Scientist: The target is an invasion associated locus B family protein from Hyphomicrobiales: MTCKLSTATRSVIASAFFVAGMAGVAFAQDSSGDASQAQPPKGWFKACTKQADNDVCITQNLKAASNGQLVTAVGLITVKGKANQKLLQVSVPSARLIQPGIAMQIDDNKKQQLGYAVCMPDKCVAEVPLSDGLVNAFKRGGQVTFTSVNFRRQPNPVEVSLKGFTDAFEGAPMKQSELQQRQKLLQQQMQKKADTARQQLEQAQEKAKKQGN

The starting design is a 93-residue minibinder: MKENVTKEDIIKFLSELAKKNPEAKELLELLIEQVKESELTEEDYKTFELVYEAYKSGDKLGFFFNFYRFFTRFGGDEYFFLFIFVFLQLLRQ

How does it sit?

Colleague: Its fifth helix lays F80, F81, L82, I84 and F85 across the target's strands. Helix 4 meets the target around M120, while helix 2 and the loop before helix 5 reach a target helix around Q183. All structures and outcomes here are computed, and no binder was made or tested.

Scientist: Should I prioritize F65M/Q93F?

Colleague: No, predicted binding falls. M65 in helix 4 keeps target M120 and adds P121, while position 93 has no lasting contact either way. The binder shifts, and I84 and L88 lose target V125 and V118, which may explain the cost.

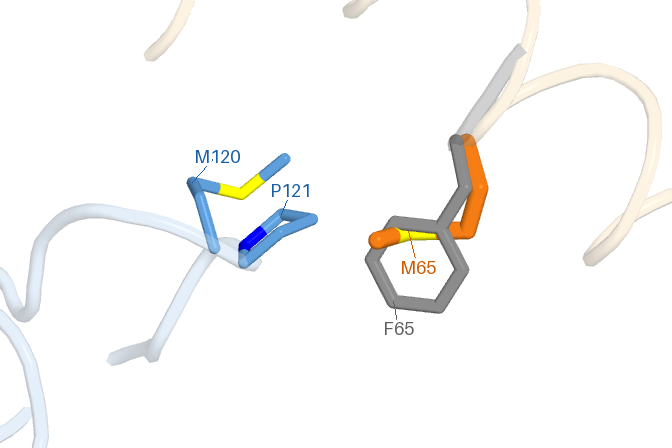
F65M by target M120 and P121, old binder overlaid on the new pose, with the old side chain gray, the new orange and the target blue. Dashes in these pictures mark polar contacts in a single prediction; the text follows the consensus of the predictions, so the two can differ.

Scientist: Is E78D/F83R/L91A expected to enhance or reduce affinity?

Colleague: To reduce it greatly, with no reliable pose predicted. Binder loop residue E78 originally touches target F45 and L179 and hydrogen-bonds to Q60 and Q183. Shorter aspartate may fit poorly, though replacing F83 and L91, which lack steady target contacts, could disturb helix 5.

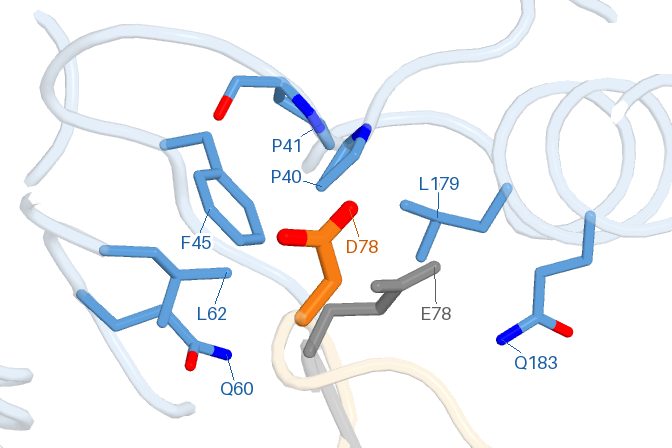
E78D overlaid on the earlier pose, near target F45, Q60, L179 and Q183.

Scientist: Where does E78D/F81Y/L91A stand relative to the parent, our best design so far?

Colleague: Far behind in predicted binding, again without a trustworthy pose. F81 normally nestles against target I58, A73, V74 and G75, where a hydroxyl may be unwelcome. But E78D and L91A recur, so the blame cannot be assigned.

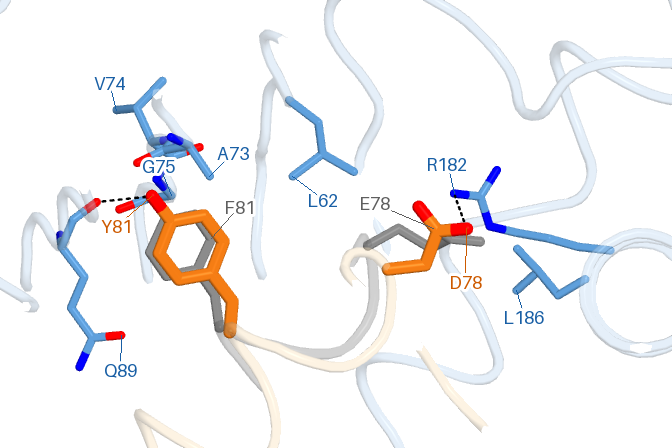
F81Y and E78D with target L62, A73, V74, G75 and Q89.

Scientist: Does L27G/F67M/Y68F damage the interface?

Colleague: Yes, modelled binding suffers. Without its hydroxyl, binder residue 68 loses the hydrogen bond to target D122, and its packing on M120 through D122 goes too. G27 only grazes target A20 and might loosen helix 2, while position 67 remains unengaged.

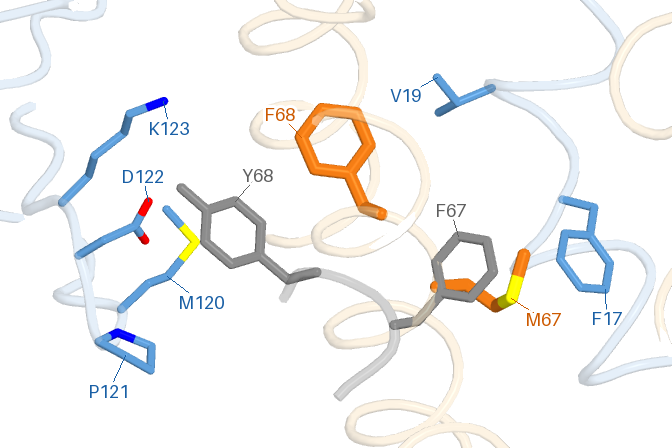
Y68F and F67M with target M120, P121, D122 and K123.

Scientist: Is Y79F worth prioritizing?

Colleague: Not particularly, as predicted binding is about unchanged. This loop residue trades a hydrogen bond to target Q176 for packing against L179 and keeps Q183, so its hydroxyl seems dispensable.

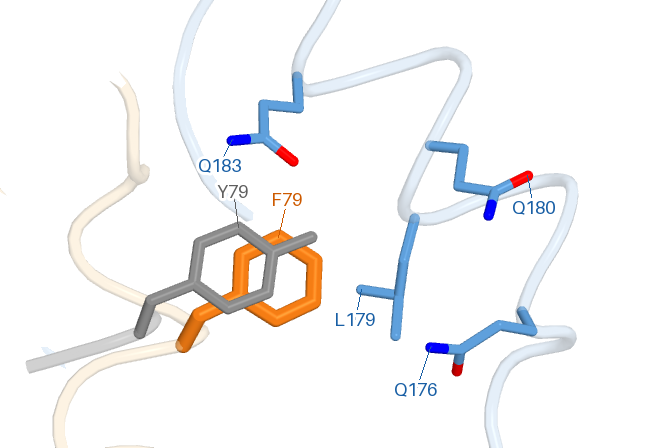
Y79F beside target Q176, L179, Q180 and Q183.

Scientist: Would N21K/S38T/V86A raise or lower affinity?

Colleague: It is expected to do neither. In the binder's loops, K21 gives up faint contacts and T38 hydrogen-bonds to target Q187. In helix 5, residue 86 moves from target V19 to F17. These exchanges may be minor or cancel out.

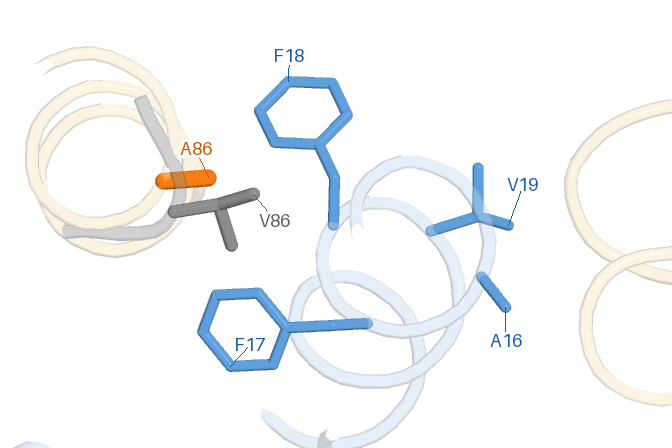
V86A near target A16 through V19.

Scientist: How does Y68R/R92F compare with the parent?

Colleague: It is predicted to trail badly, and no dependable pose emerges. The edits remove both the tyrosine that bonds to target D122 and the helix 5 arginine that pairs with target E127. Either loss could matter.

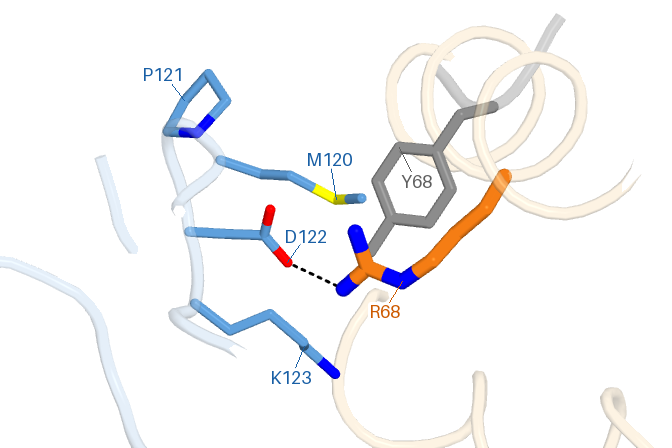
Y68R with target M120, P121, D122 and K123.

Scientist: Does L61R harm the interface?

Colleague: No, binding is expected to hold. Neither side chain at this helix 4 position steadily engages the target. Binder E23 and E26 pick up target Q51 and K50 as the pose shifts, without evident benefit, so the starting design remains the parent.

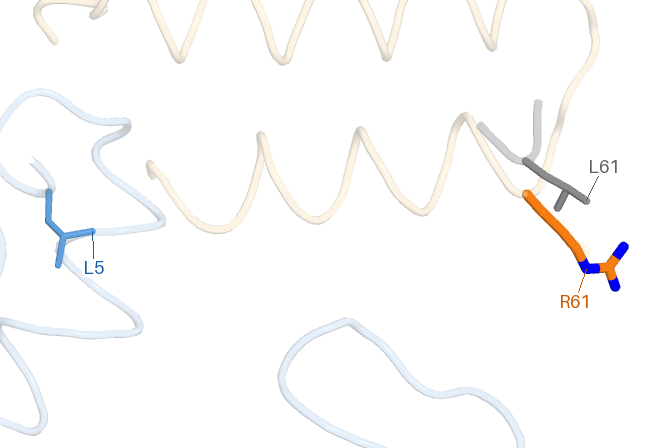
L61R with target L5.

Scientist: Should L30M/L88R be high on my list to make?

Colleague: Yes, predicted binding rises, and this variant becomes the parent. In helix 5, residue 88 swaps packing against target V118 for a salt bridge with E127. M30 in helix 2 touches target Q180, as leucine does. The new charge pair is the likelier cause, though neither edit appears alone.

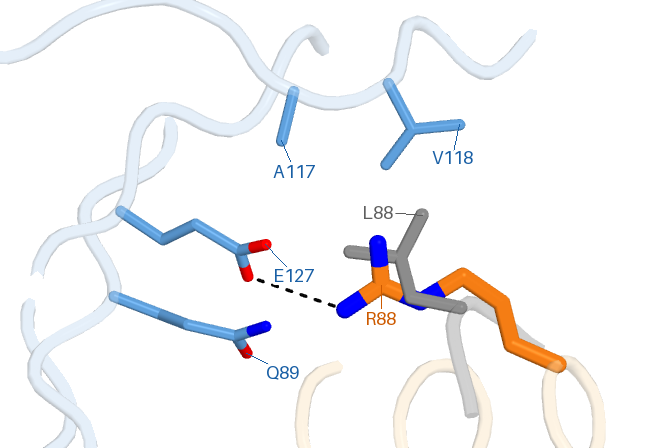
L88R with target Q89, A117, V118 and E127.

Scientist: Would E37D/Y68N/R73Y strengthen or weaken binding?

Colleague: It is expected to weaken it sharply. D37 in helix 2 still touches target K184 but loses the salt bridge. N68 keeps only target M120, giving up P121 and D122, and residue 73 leaves target F17. The shorter side chains at 37 and 68 probably cannot reach far enough.

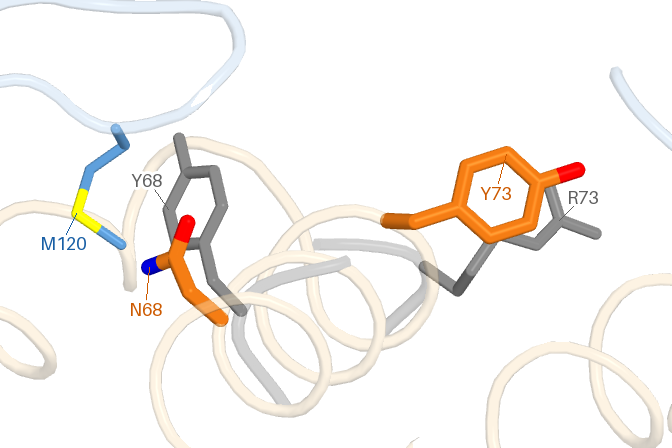
R73Y and Y68N with target M120, old binder overlaid on the new pose.

Scientist: Where does E43P/F85E/R88H land against the parent?

Colleague: Far behind, by prediction, with no credible pose. F85E puts a charge where a ring lies against hydrophobic target V56, I77 and V79, and R88H removes the arginine paired with target E127. Position 43 is off the interface, but proline could disrupt helix 3. Any of these could contribute.

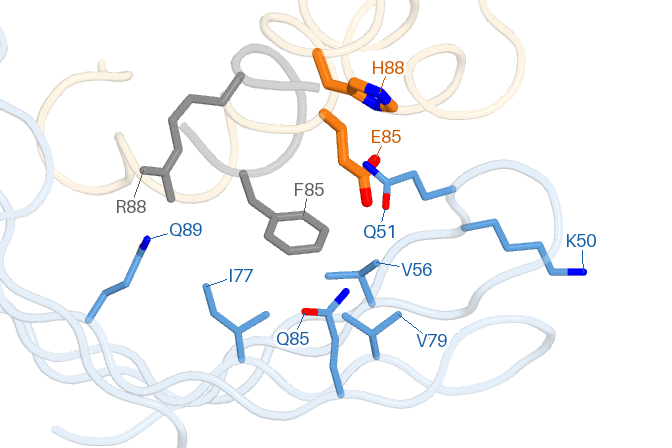
F85E and R88H overlaid on the earlier pose, near target V56, I77, V79 and Q89.

Scientist: Is E26A/F80N damaging?

Colleague: Yes, computed binding drops. A26 in helix 2 still touches target K50 but loses the hydrogen bonds to T49 and the K50 backbone. N80 merely brushes target K123, whereas phenylalanine covers M120, K123 and V125. The polar and hydrophobic losses cannot be separated here.

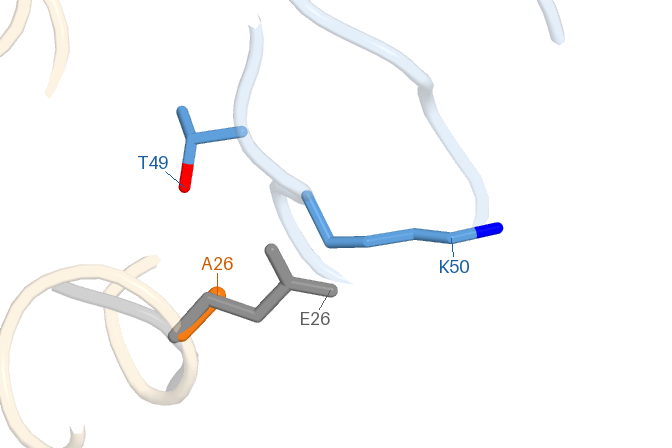
E26A beside target T49 and K50.

Scientist: Does F71A deserve priority?

Colleague: No, predicted binding falls steeply. Direct contacts do not explain it, since neither residue steadily touches the target. The ring in helix 4 may brace the binder's own fold. That would fit the losses elsewhere, as binder F74, Y79 and L82 drop contacts with target Q183, Q176 and T49, respectively.

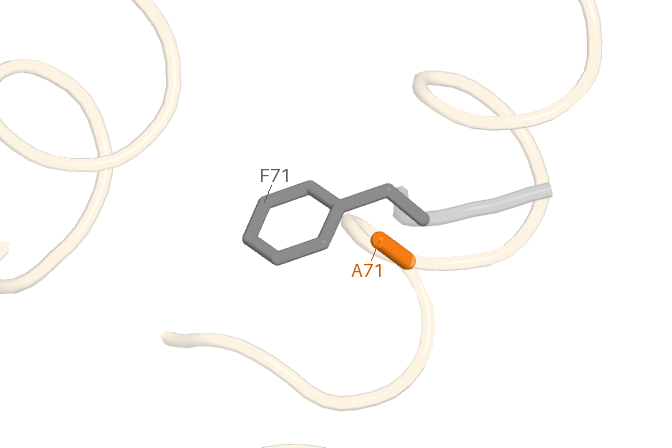
F71A, with no target residue near enough to draw.

Scientist: Is Y68R/F81Y affinity-enhancing or affinity-reducing?

Colleague: It is expected to be strongly reducing, and the binder sits differently. R68 forms a salt bridge with target D122 but comes close to the positive K123. Y81 hydrogen-bonds to target S91 while leaving I58, V74 and G75. The new polar bonds apparently do not repay the lost packing and possible repulsion.

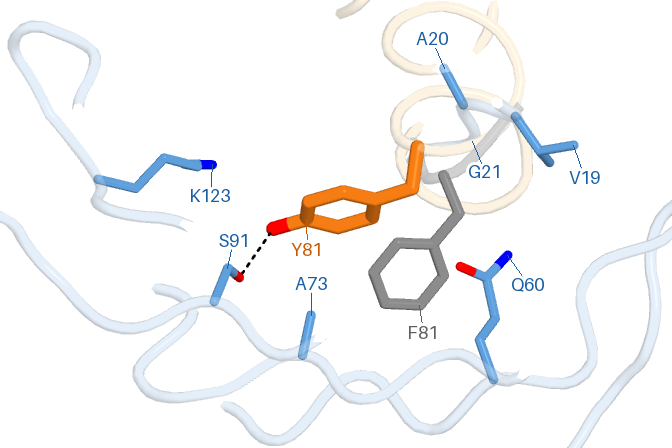
F81Y with target Q60, A73, S91 and K123, old binder overlaid on the new pose.

Scientist: How does E78R/F85W measure up to the parent?

Colleague: About level in modelled binding, so the parent stays. Despite the charge reversal, R78 keeps target F45, Q183 and the backbone hydrogen bond to Q60, and adds L179. That suggests the negative charge is unnecessary. W85 retains target V56 and V79, loses I77 and hydrogen-bonds to Q85, so a larger ring seems tolerated.

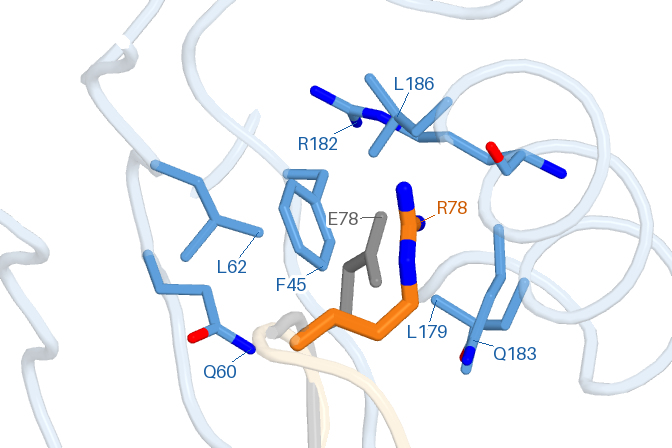
E78R with target F45, Q60, L179 and Q183.

Scientist: Does G75M hurt the interface?

Colleague: No, binding is predicted to benefit, and the edit joins the parent. Both residues only skim target Q183, so contacts do not explain the gain. Replacing flexible glycine may steady the end of helix 4.

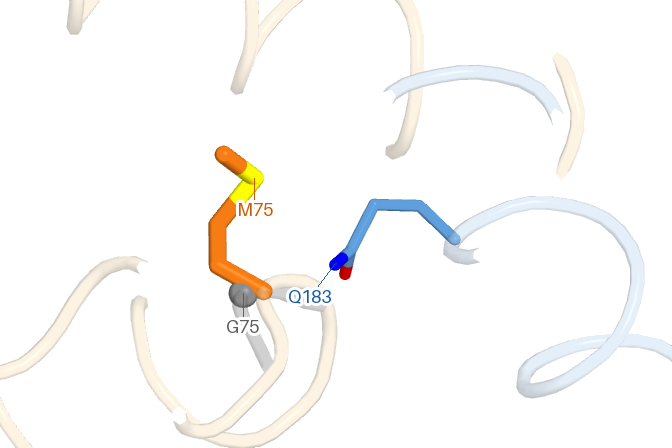
G75M near target Q183, old binder overlaid on the new pose.

Scientist: Would you prioritize E78V/L82F/V86I?

Colleague: Yes, predicted binding improves, and all three edits carry forward. F82 keeps target T49 and I58 and extends to A47, C48 and V56. V78 retains target F45 and the backbone bond to Q60 while adding L179, and I86 makes only glancing contact. Broader hydrophobic packing plausibly helps, but no edit is isolated.

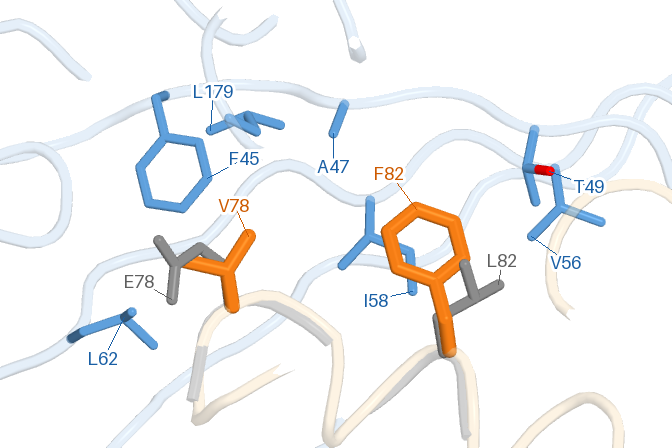
E78V and L82F with target F45, A47, T49, V56, I58 and L179.

Scientist: Would F65W increase or decrease affinity?

Colleague: Neither, by prediction, so it is not kept. The binder's ring moves from target M120 to neighboring P121, apparently an even trade.

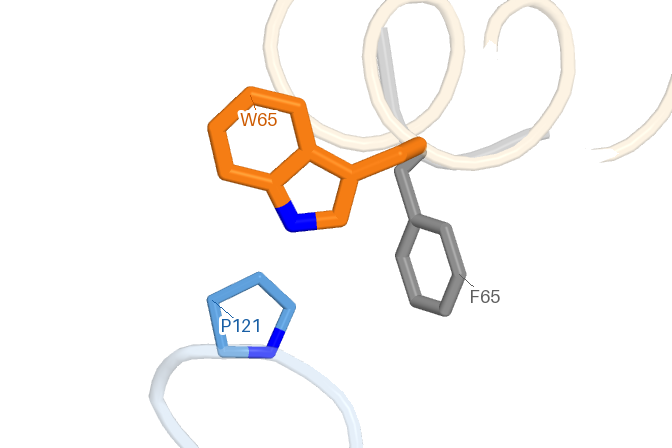
F65W by target P121, old binder overlaid on the new pose.

Scientist: Which design comes out best overall?

Colleague: The one carrying L30M/G75M/E78V/L82F/V86I/L88R. It is predicted to bind far better than the start, with a confidently modelled interface: MKENVTKEDIIKFLSELAKKNPEAKELLEMLIEQVKESELTEEDYKTFELVYEAYKSGDKLGFFFNFYRFFTRFMGDVYFFFFIFIFRQLLRQ

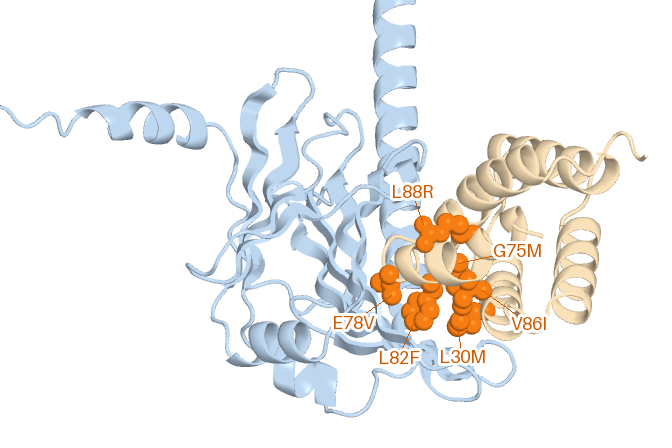
The final complex, target pale blue and binder pale orange, with side chains that differ from the start as orange spheres.

Scientist: What does this target want from a binder?

Colleague: The predictions favor a hydrophobic helix across its strands. Binder F80 and I84 meet target M120, F81 fits against A73 through G75, and aromatic rings at binder positions 82 and 85 cover the patch around target V56. Polar partners line the edges, with binder Y68 bonding to target D122, R88 to E127, E26 to T49 and E37 to K184. Binder position 78 keeps its backbone bond to target Q60 with glutamate, arginine or valine. Phenylalanine at 71 and methionine at 75 are also favored, perhaps for supporting the fold.

The predictions disfavor shrinking F71 to alanine. They also disfavor variants that replace Y68, put polar groups at 80 or 81, put a charge at 85, or carry E78D with L91A, though each of those warnings comes from combined edits.